The starting design was a 124-residue nanobody against a DUF2185 domain-containing protein from Mesorhizobium.

Target: MGDWKFKDSKNLAVISTRKILSQDSWIAYVSHDVEDNSWQFYGNEVEVDQDDLILVGLIEIVELDETVEQLADLPLGWHAWRDTKTSPWKRGKMPPELPEPTN

Starting nanobody: EVQLLESGGGEVQPGGSLRLSCAASGFTFSKYLMSWYRQAPGKQREWVSIILTDGSTYYAESVKGRFTISRDNAKNTLYLQMSSLRAEDTAVYYCARKEVTSNEGIFPRTKFYWGQGTLVTVKP

Modelled complex:
């Protein structure tokens, strides 16, 4: 059994894209969201297509790209990004969400 | 204007069933993934289930096998069929539209639209 770095379960459902899971893209952006206590993993695409979103287990992401283990200590409300597949991760606190107008 | 209105909550005995509905308006319902969350008193809101635009469904481990999410795009309605209800399922249940917006700047962002919630109480 390998060392599991995340506090979250290996089976935690996380959002990514079909392009990342098919390896047509690579993970360039990660967020650890306060809204649902979970994670999102995206590529370097200019737009994220809603039809490309998928849920997978967190372990599937780690097996796909072990560099995300470096983000296991990323706090809730923080995000991380990198310029290329081999670049070091940069991280920071996500900006506060602006109040939405009443629906 | 995006509007989400949950209904179908109420009191039920353990082992009972309820069907929650969420009427959606103000957007093209079929283009968005939709989800259910719940919040028990004094606890953090937790994810329950999600249905993707292609109809694929996913569930939190605590409800898998007991709850079924579905959608009717012709009626702009999201459903949660709850069965084998337990005391720990007592919570306010929220319908949510989850979208990943085009990046403003260089990062995608998730945006949530929430309904008002509907209370489910499981009593002995």
């Amino acid at each position: 059994m390998g060392d599991w770095k995340f506090k979250d379960s290996k089976n935690l459902a996380v959002i990514s894209t079909r392009k990342i899971l098919s390896q047509d893209s690579w993970i360039a952006y990660v967020s650890h969201d306060v809204e649902d206590n979970s994670w999102q993993f995206y590529g370097n695409e200019v737009e994220v297509d809603q039809d490309d979103l998928i849920l997978v287990g967190l372990i599937e992401i780690v097996e796909l790209d072990e560099t995300v283990e470096q983000l296991a200590d990323l706090p809730l409300g923080w995000h991380a990004w990198r310029d290329t597949k081999t670049s070091p991760w940069k991280r920071g606190k996500m900006p506060p969400e602006l109040p939405e107008p009443t629906n | 204007e995006v509007q989400l209105l949950e209904s179908g909550g109420g009191e039920v005995q353990p082992g009972g069933s309820l069907r929650l509905s969420c009427a959606a308006s103000g957007f093209t319902f079929s283009k968005y993934l939709m989800s259910w969350y719940r919040q028990a008193p004094g606890k953090q809101r937790e994810w329950v289930s999600i249905i993707l635009t292609d109809g694929s469904t996913y569930y939190a481990e605590s409800v898998k096998g007991r709850f079924t999410i579905s959608r009717d795009n012709a009626k702009n309605t999201l459903y949660l069929q709850m069965s084998s209800l337990r005391a720990e399922d007592t919570a306010v249940y929220y319908c949510a539209r989850k979208e990943v917006t085009s990046n403003e700047g260089i990062f995608p962002r998730t945006k949530f639209y929430w309904g008002q919630g509907t209370l489910v109480t499981v009593k002995p």

All structures were modelled, and the effects on binding were predicted from them rather than measured. Numbering is sequential along each chain, not by an antibody scheme.

The nanobody laid L33, W47, I50 and Y58 over a hydrophobic patch formed by target strand residues A13, L53 and L55. In CDR3, V100, F107 and P108 covered a second patch that included target Y29, Y42, V48 and W81. Binder D54 and K98 formed salt bridges with target R18 and D36, respectively.

## Variant 1: E104D and T110S

This pair left predicted binding on par with the start, which remained the running best. Binder position 104 had no steady contact with either side chain. Serine at 110 kept the hydrogen bond to target Q40 but lost threonine's packing there, while binder S102 gained a hydrogen bond to the target V46 backbone.

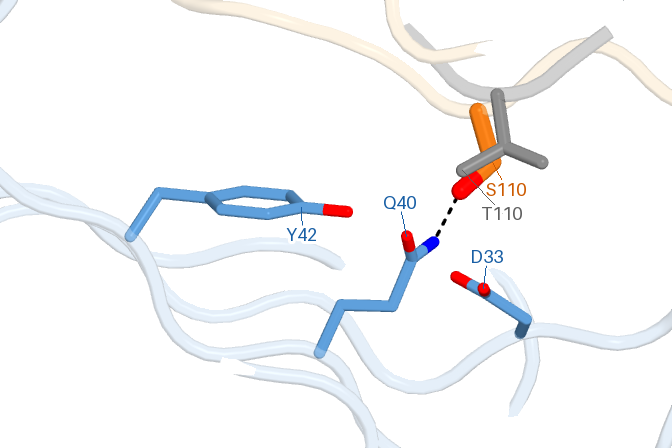
T110S near target D33, Q40 and Y42, with the old side chain gray, the new one orange and target residues blue. The close-ups each come from a single predicted structure, whose polar contacts are dashed; some don't hold up in repeat predictions, and the text doesn't count them.

## Variant 2: V100T

For predicted binding, V100T was inconsequential. Threonine replaces one valine methyl with a hydroxyl, and it gained hydrogen bonds to target Q40 and Y42 while giving up packing against target L53. Binder K111 also lost its contact with target E100, so gains and losses may have cancelled.

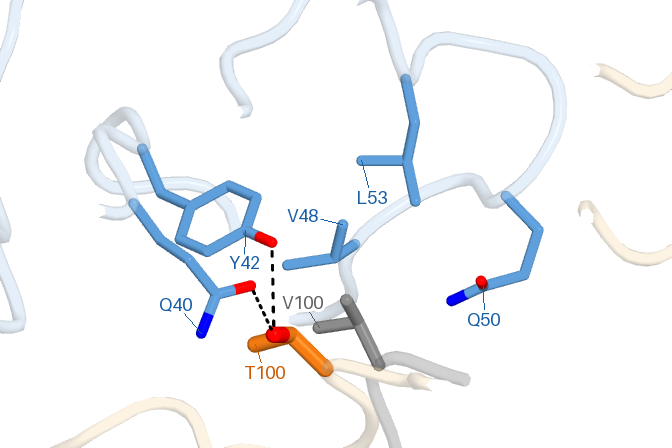
V100T among target Q40, Y42, V48 and L53.

## Variant 3: D54W and T110F

The D54W, T110F variant fell far short of the running best in predicted binding. It could not be placed reliably, so its contacts were unknown. Tryptophan cannot keep the salt bridge to target R18, nor phenylalanine the side-chain hydrogen bond to target Q40, and either loss could have mattered.

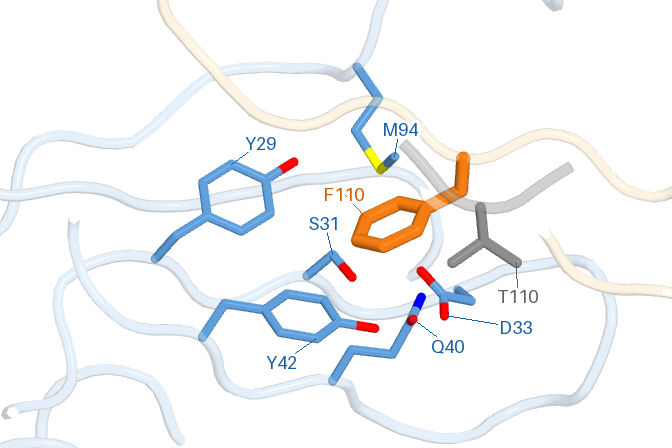
T110F near target Y29, D33, Q40 and Y42.

## Variant 4: T110Y and Y113T

Engineered into the running best, T110Y and Y113T loosened predicted binding. No dependable pose emerged. Binder Y113 had made no steady contact, so a bulky ring crowding target Q40 seemed the likelier cause, though the changes were not separated.

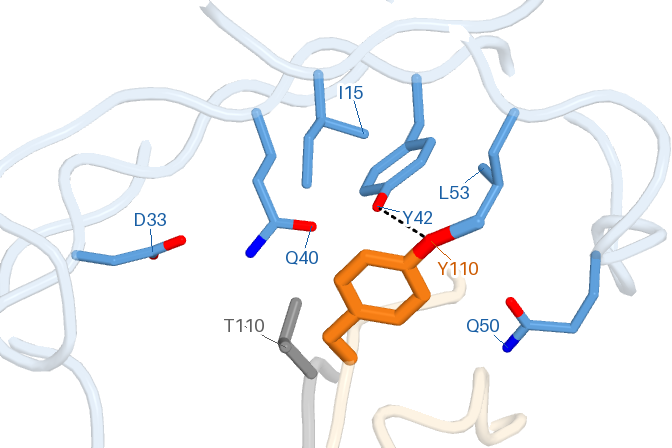
T110Y near target I15, Q40 and Y42.

## Variant 5: L33Y and V100T

With L33Y and V100T, computed binding was far weaker than that of the running best. The pose was uncertain, but V100T alone had been neutral, which pointed to L33Y. Tyrosine may have been too large for the spot where this CDR1 leucine met target L53.

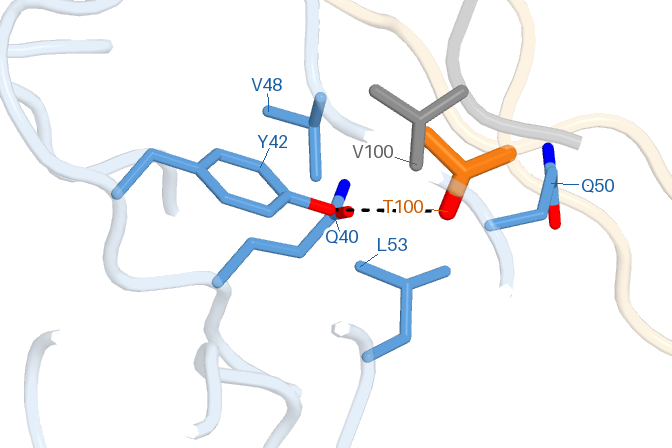
V100T with target Y42, V48, Q50 and L53.

## Variant 6: T110S

On its own, T110S made little difference to predicted binding. Again the hydrogen bond to target Q40 survived without the packing, and binder S102 bonded to the target V46 backbone. Threonine's methyl group appeared dispensable.

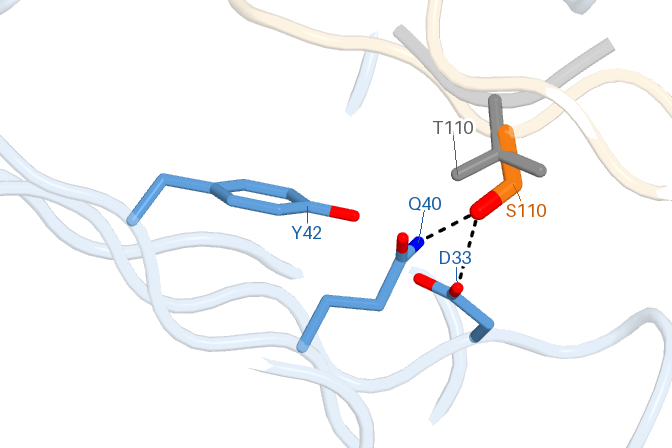
T110S beside target D33, Q40 and Y42.

## Variant 7: K111R

The K111R variant's modelled binding paralleled the running best. The CDR3 lysine had rested against target E100, whereas arginine only grazed target E97 and E100. It kept the positive charge near these acids without forming a salt bridge.

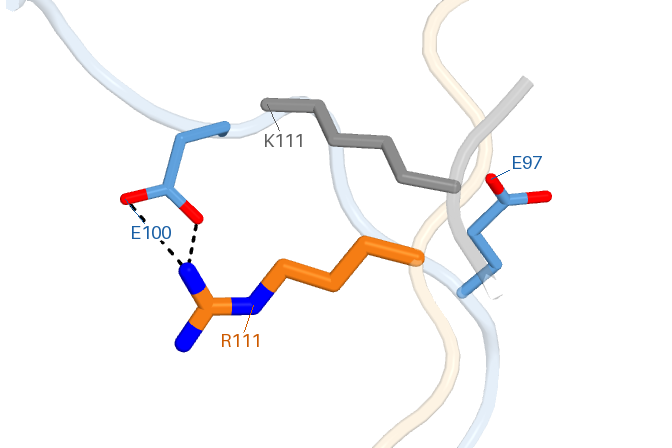
K111R near target E97 and E100.

## Variant 8: I50V and V100A

Together, I50V and V100A loosened predicted binding. Binder I50 had touched target L55, and binder V100 had sat against target Y42, V48 and L53. Shortening both plausibly left hydrophobic surface poorly covered, though there was no reliable pose to confirm it.

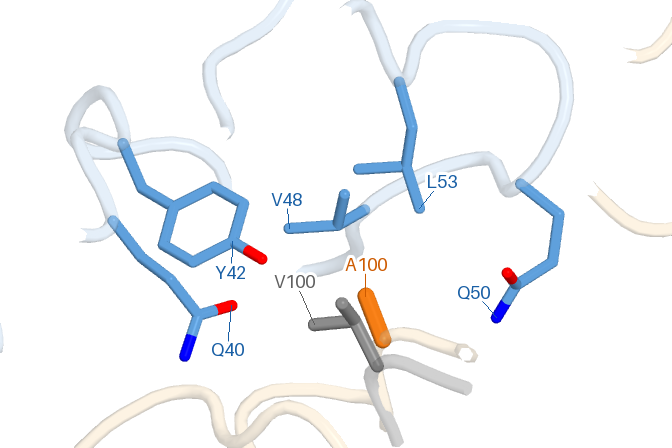
V100A among target Y42, V48 and L53.

## Variant 9: Y58Q

Predicted binding with Y58Q was level with that of the running best. Glutamine at this CDR2 position kept tyrosine's contact with target L55 and also reached target A13, suggesting that an aromatic ring was not required.

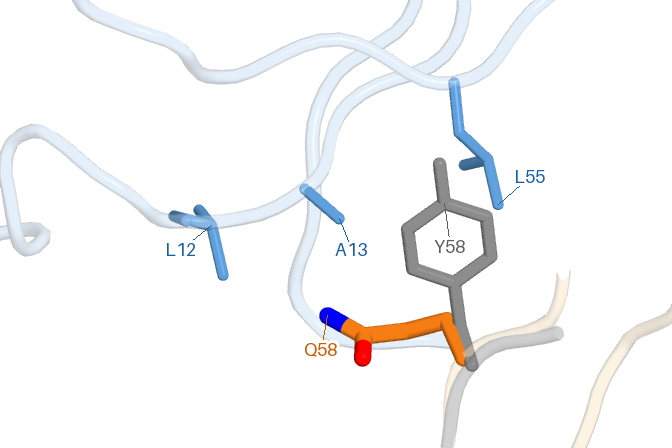
Y58Q near target L12, A13 and L55, with the old binder laid onto the new pose.

## Variant 10: L52E

For predicted binding, L52E was very harmful. The CDR2 leucine had only brushed target L53, I54 and L55, and the variant had no trustworthy pose. A carboxylate is costly to strip of water beside hydrophobic residues, which could explain why so light a contact was so sensitive.

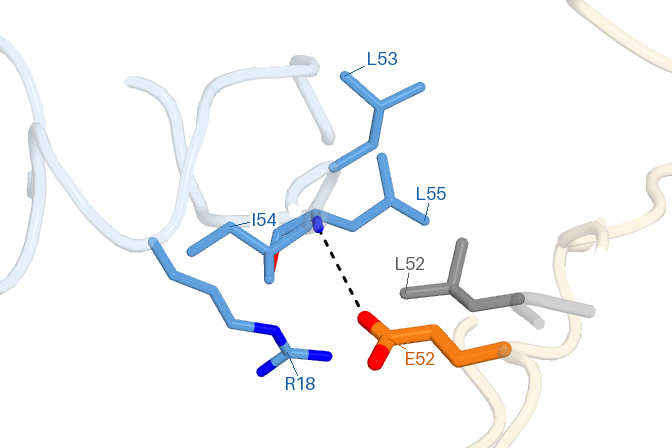
L52E near target R18, L53, I54 and L55.

## Variant 11: I50Y and T53R

The I50Y, T53R variant underperformed the running best in computed binding. Its placement was unresolved. Larger side chains may have disturbed either binder I50's fit against target L55 or binder T53's hydrogen bond to target D51.

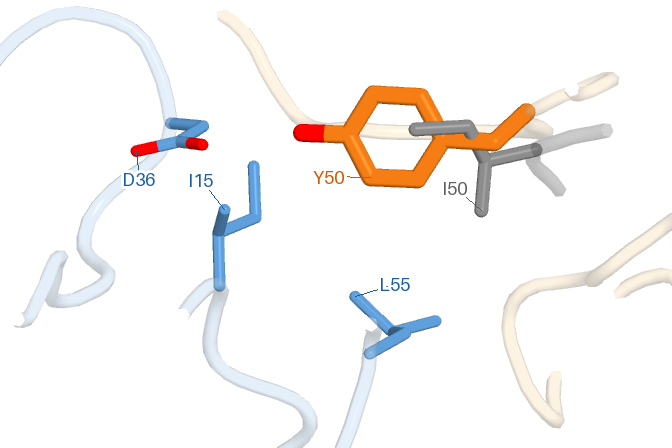
I50Y near target I15, D36 and L55.

## Variant 12: F107M and P108W

Built into the running best, F107M and P108W preserved predicted binding. Methionine kept contact with target W81 but lost target Y29 and H79. Tryptophan left target Y42, spread along target E45 to V48 and made a backbone hydrogen bond with target Y29. Binder Q44 also bonded to target N37, so new contacts may have offset lost ones.

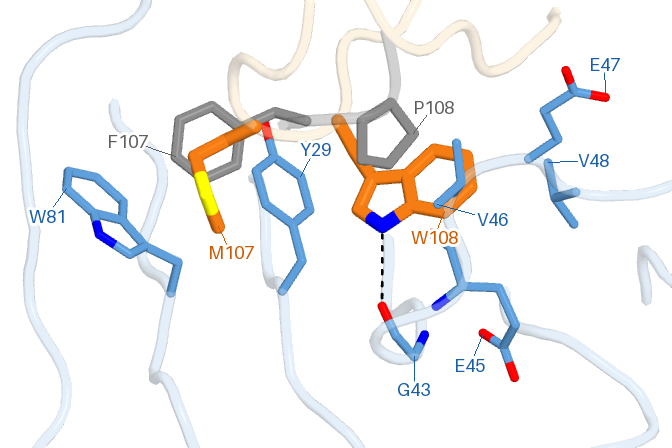
F107M and P108W near target Y29, E45, V48 and W81.

## Variant 13: F29I and S102R

With F29I and S102R, predicted binding was far stronger, and this variant became the running best. Binder S102 had scarcely reached target E47, but arginine lay against target E45 and V46 and hydrogen-bonded to the E45 backbone. Its length and positive charge plausibly suited this acidic loop.

Binder position 29 had no steady contact before or after, which made arginine the likelier contributor, although neither change was tested alone. Elsewhere, binder Q44 gained a hydrogen bond to target N37, while binder I50 and K98 lost their packing against target L55 and I15.

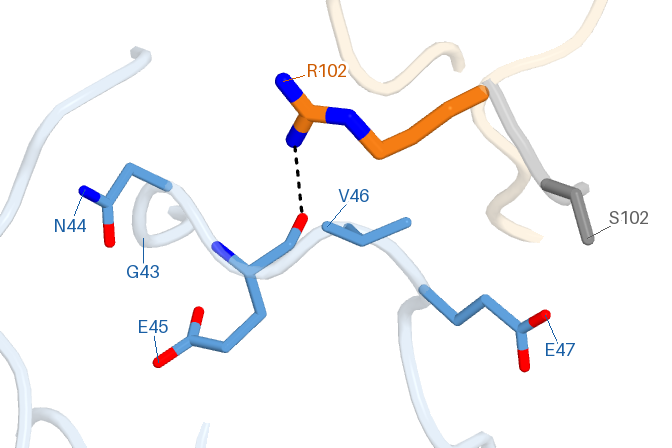
S102R beside target G43, N44, E45, V46 and E47.

## Variant 14: V100T

In this new background, V100T was beneficial for predicted binding and was carried forward. Threonine kept the packing against target Y42 and V48 and the backbone hydrogen bond with target Q50, trading contact with target L53 for a hydrogen bond to Y42. Binder I50 regained target L55, and binder Q44 lost its bond to target N37.

The same change had been neutral earlier. Perhaps R102 held CDR3 where the hydroxyl was more useful, but the contacts did not settle this.

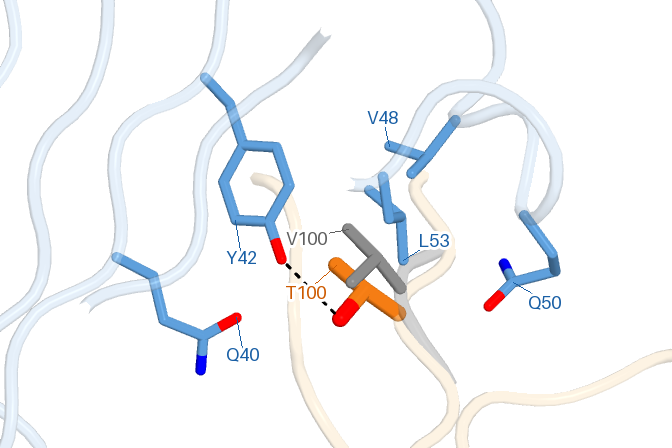
V100T among target Q40, Y42, V48 and Q50.

## Variant 15: L33W

The L33W variant's predicted binding fell far below the running best. Leucine had fitted against target L53, while tryptophan gave no convincing pose. As with tyrosine, the simplest inference was too little room for a large ring.

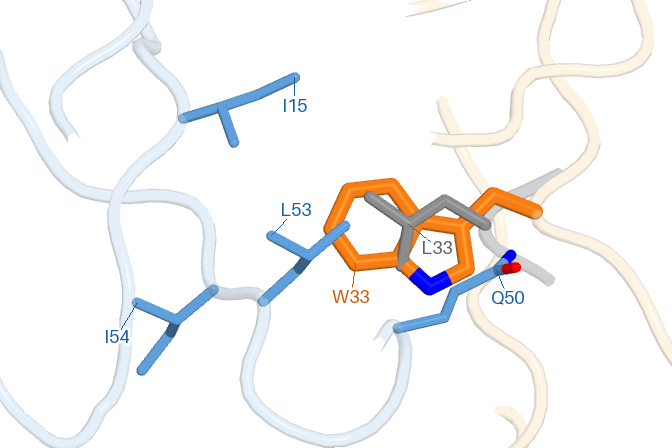
L33W near target I15, Q50, L53 and I54.

## Variant 16: E104G

Introducing E104G left modelled binding about the same, and it was not kept. Glutamate had no steady partner, and glycine only skimmed target E47. Binder R102 and N103 gained backbone hydrogen bonds with that residue, while binder I50 lost contact with target L55.

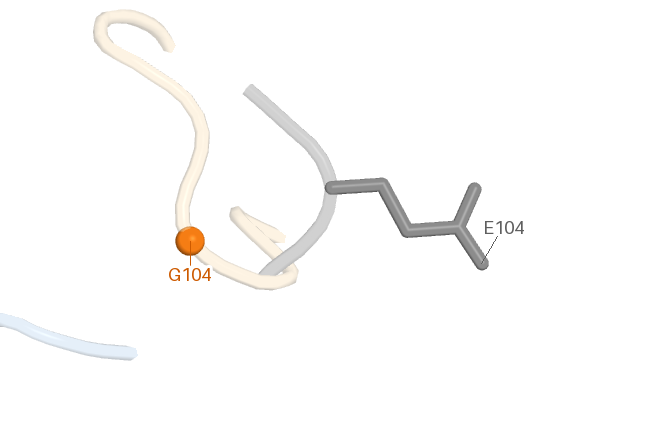
E104G, with the old binder laid onto the new pose and no target residue close enough to draw.

## Variant 17: L52I and R102L

With L52I and R102L, predicted binding was weaker than that of the running best. Isoleucine kept the contact that binder L52 by then made with target I54. Leucine at 102 touched target V46 and V48 but lost arginine's hydrogen bonds, which in the running best reached the backbones of both target G43 and E45. That was the likelier cost, though binder T53 also lost packing against target Q50.

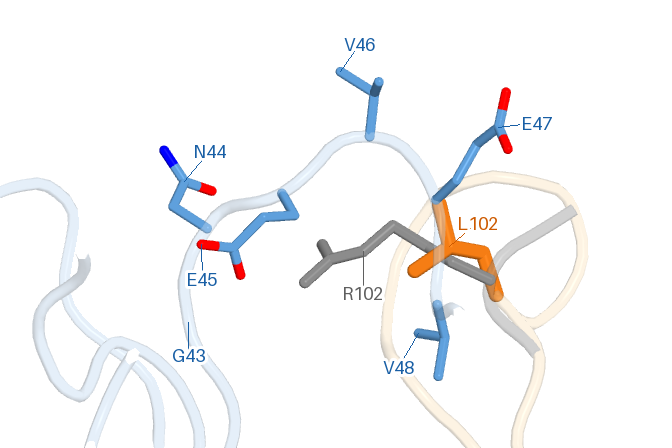
R102L beside target G43, E45, V46 and V48.

## Variant 18: R102D

For predicted binding, R102D was strongly harmful. Aspartate lost both hydrogen bonds to the target backbone and made only glancing contact with target V46. It is short, cannot donate those bonds and was probably repelled by the acidic loop. A new salt bridge between binder K111 and target E100 did not compensate.

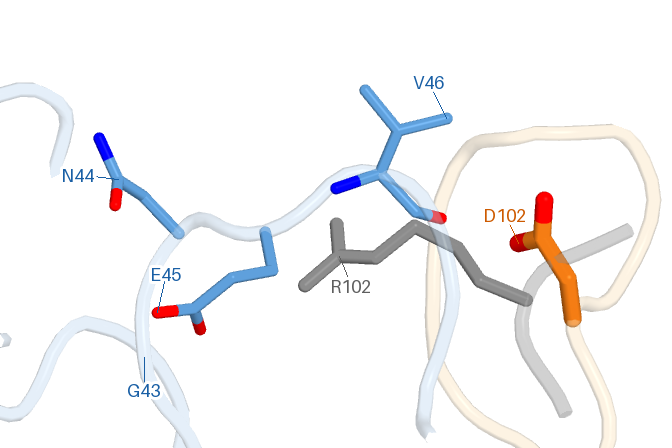
R102D beside target G43, N44, E45 and V46.

## The final design and what the predictions favor

The overall best was variant 14, carrying F29I, V100T and S102R. Its predicted binding was far better than the start's, with moderate confidence in the modelled interface.

Final nanobody: EVQLLESGGGEVQPGGSLRLSCAASGFTISKYLMSWYRQAPGKQREWVSIILTDGSTYYAESVKGRFTISRDNAKNTLYLQMSSLRAEDTAVYYCARKETTRNEGIFPRTKFYWGQGTLVTVKP

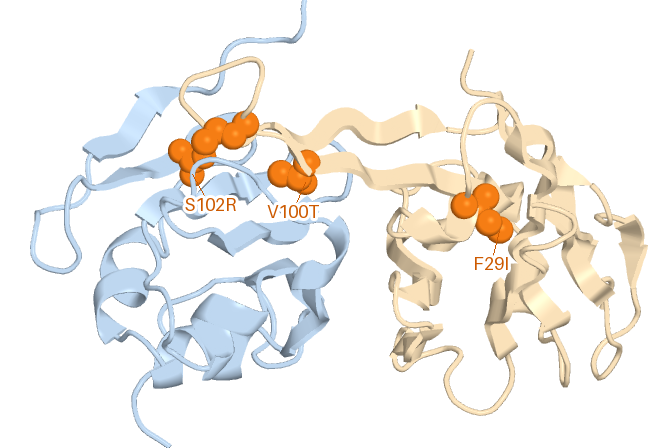
The final complex, with the target pale blue, the binder pale orange and side chains that differ from the start as orange spheres.

In CDR3, the predictions favor arginine at 102, donating hydrogen bonds to the backbone of target G43 and E45. Alongside F29I and S102R, they prefer threonine at 100, which both packs against and bonds to target Y42. Binder 110 appears to suit a small hydroxyl residue facing target Q40.

Over the target's L53 to L55 strand, they favor medium-sized aliphatic residues at binder 33, 50 and 52, with binder T53, D54 and K98 retained as partners for target D51, R18 and D36. Binder 58, 104, 111 and the 107/108 pair tolerated the changes tried.

The predictions argue most clearly against negative charge at binder 52 or 102 and large rings at 33. On the weaker evidence of paired changes, they also discourage aromatics at 50, 54 or 110, and shrinking 50 and 100 together.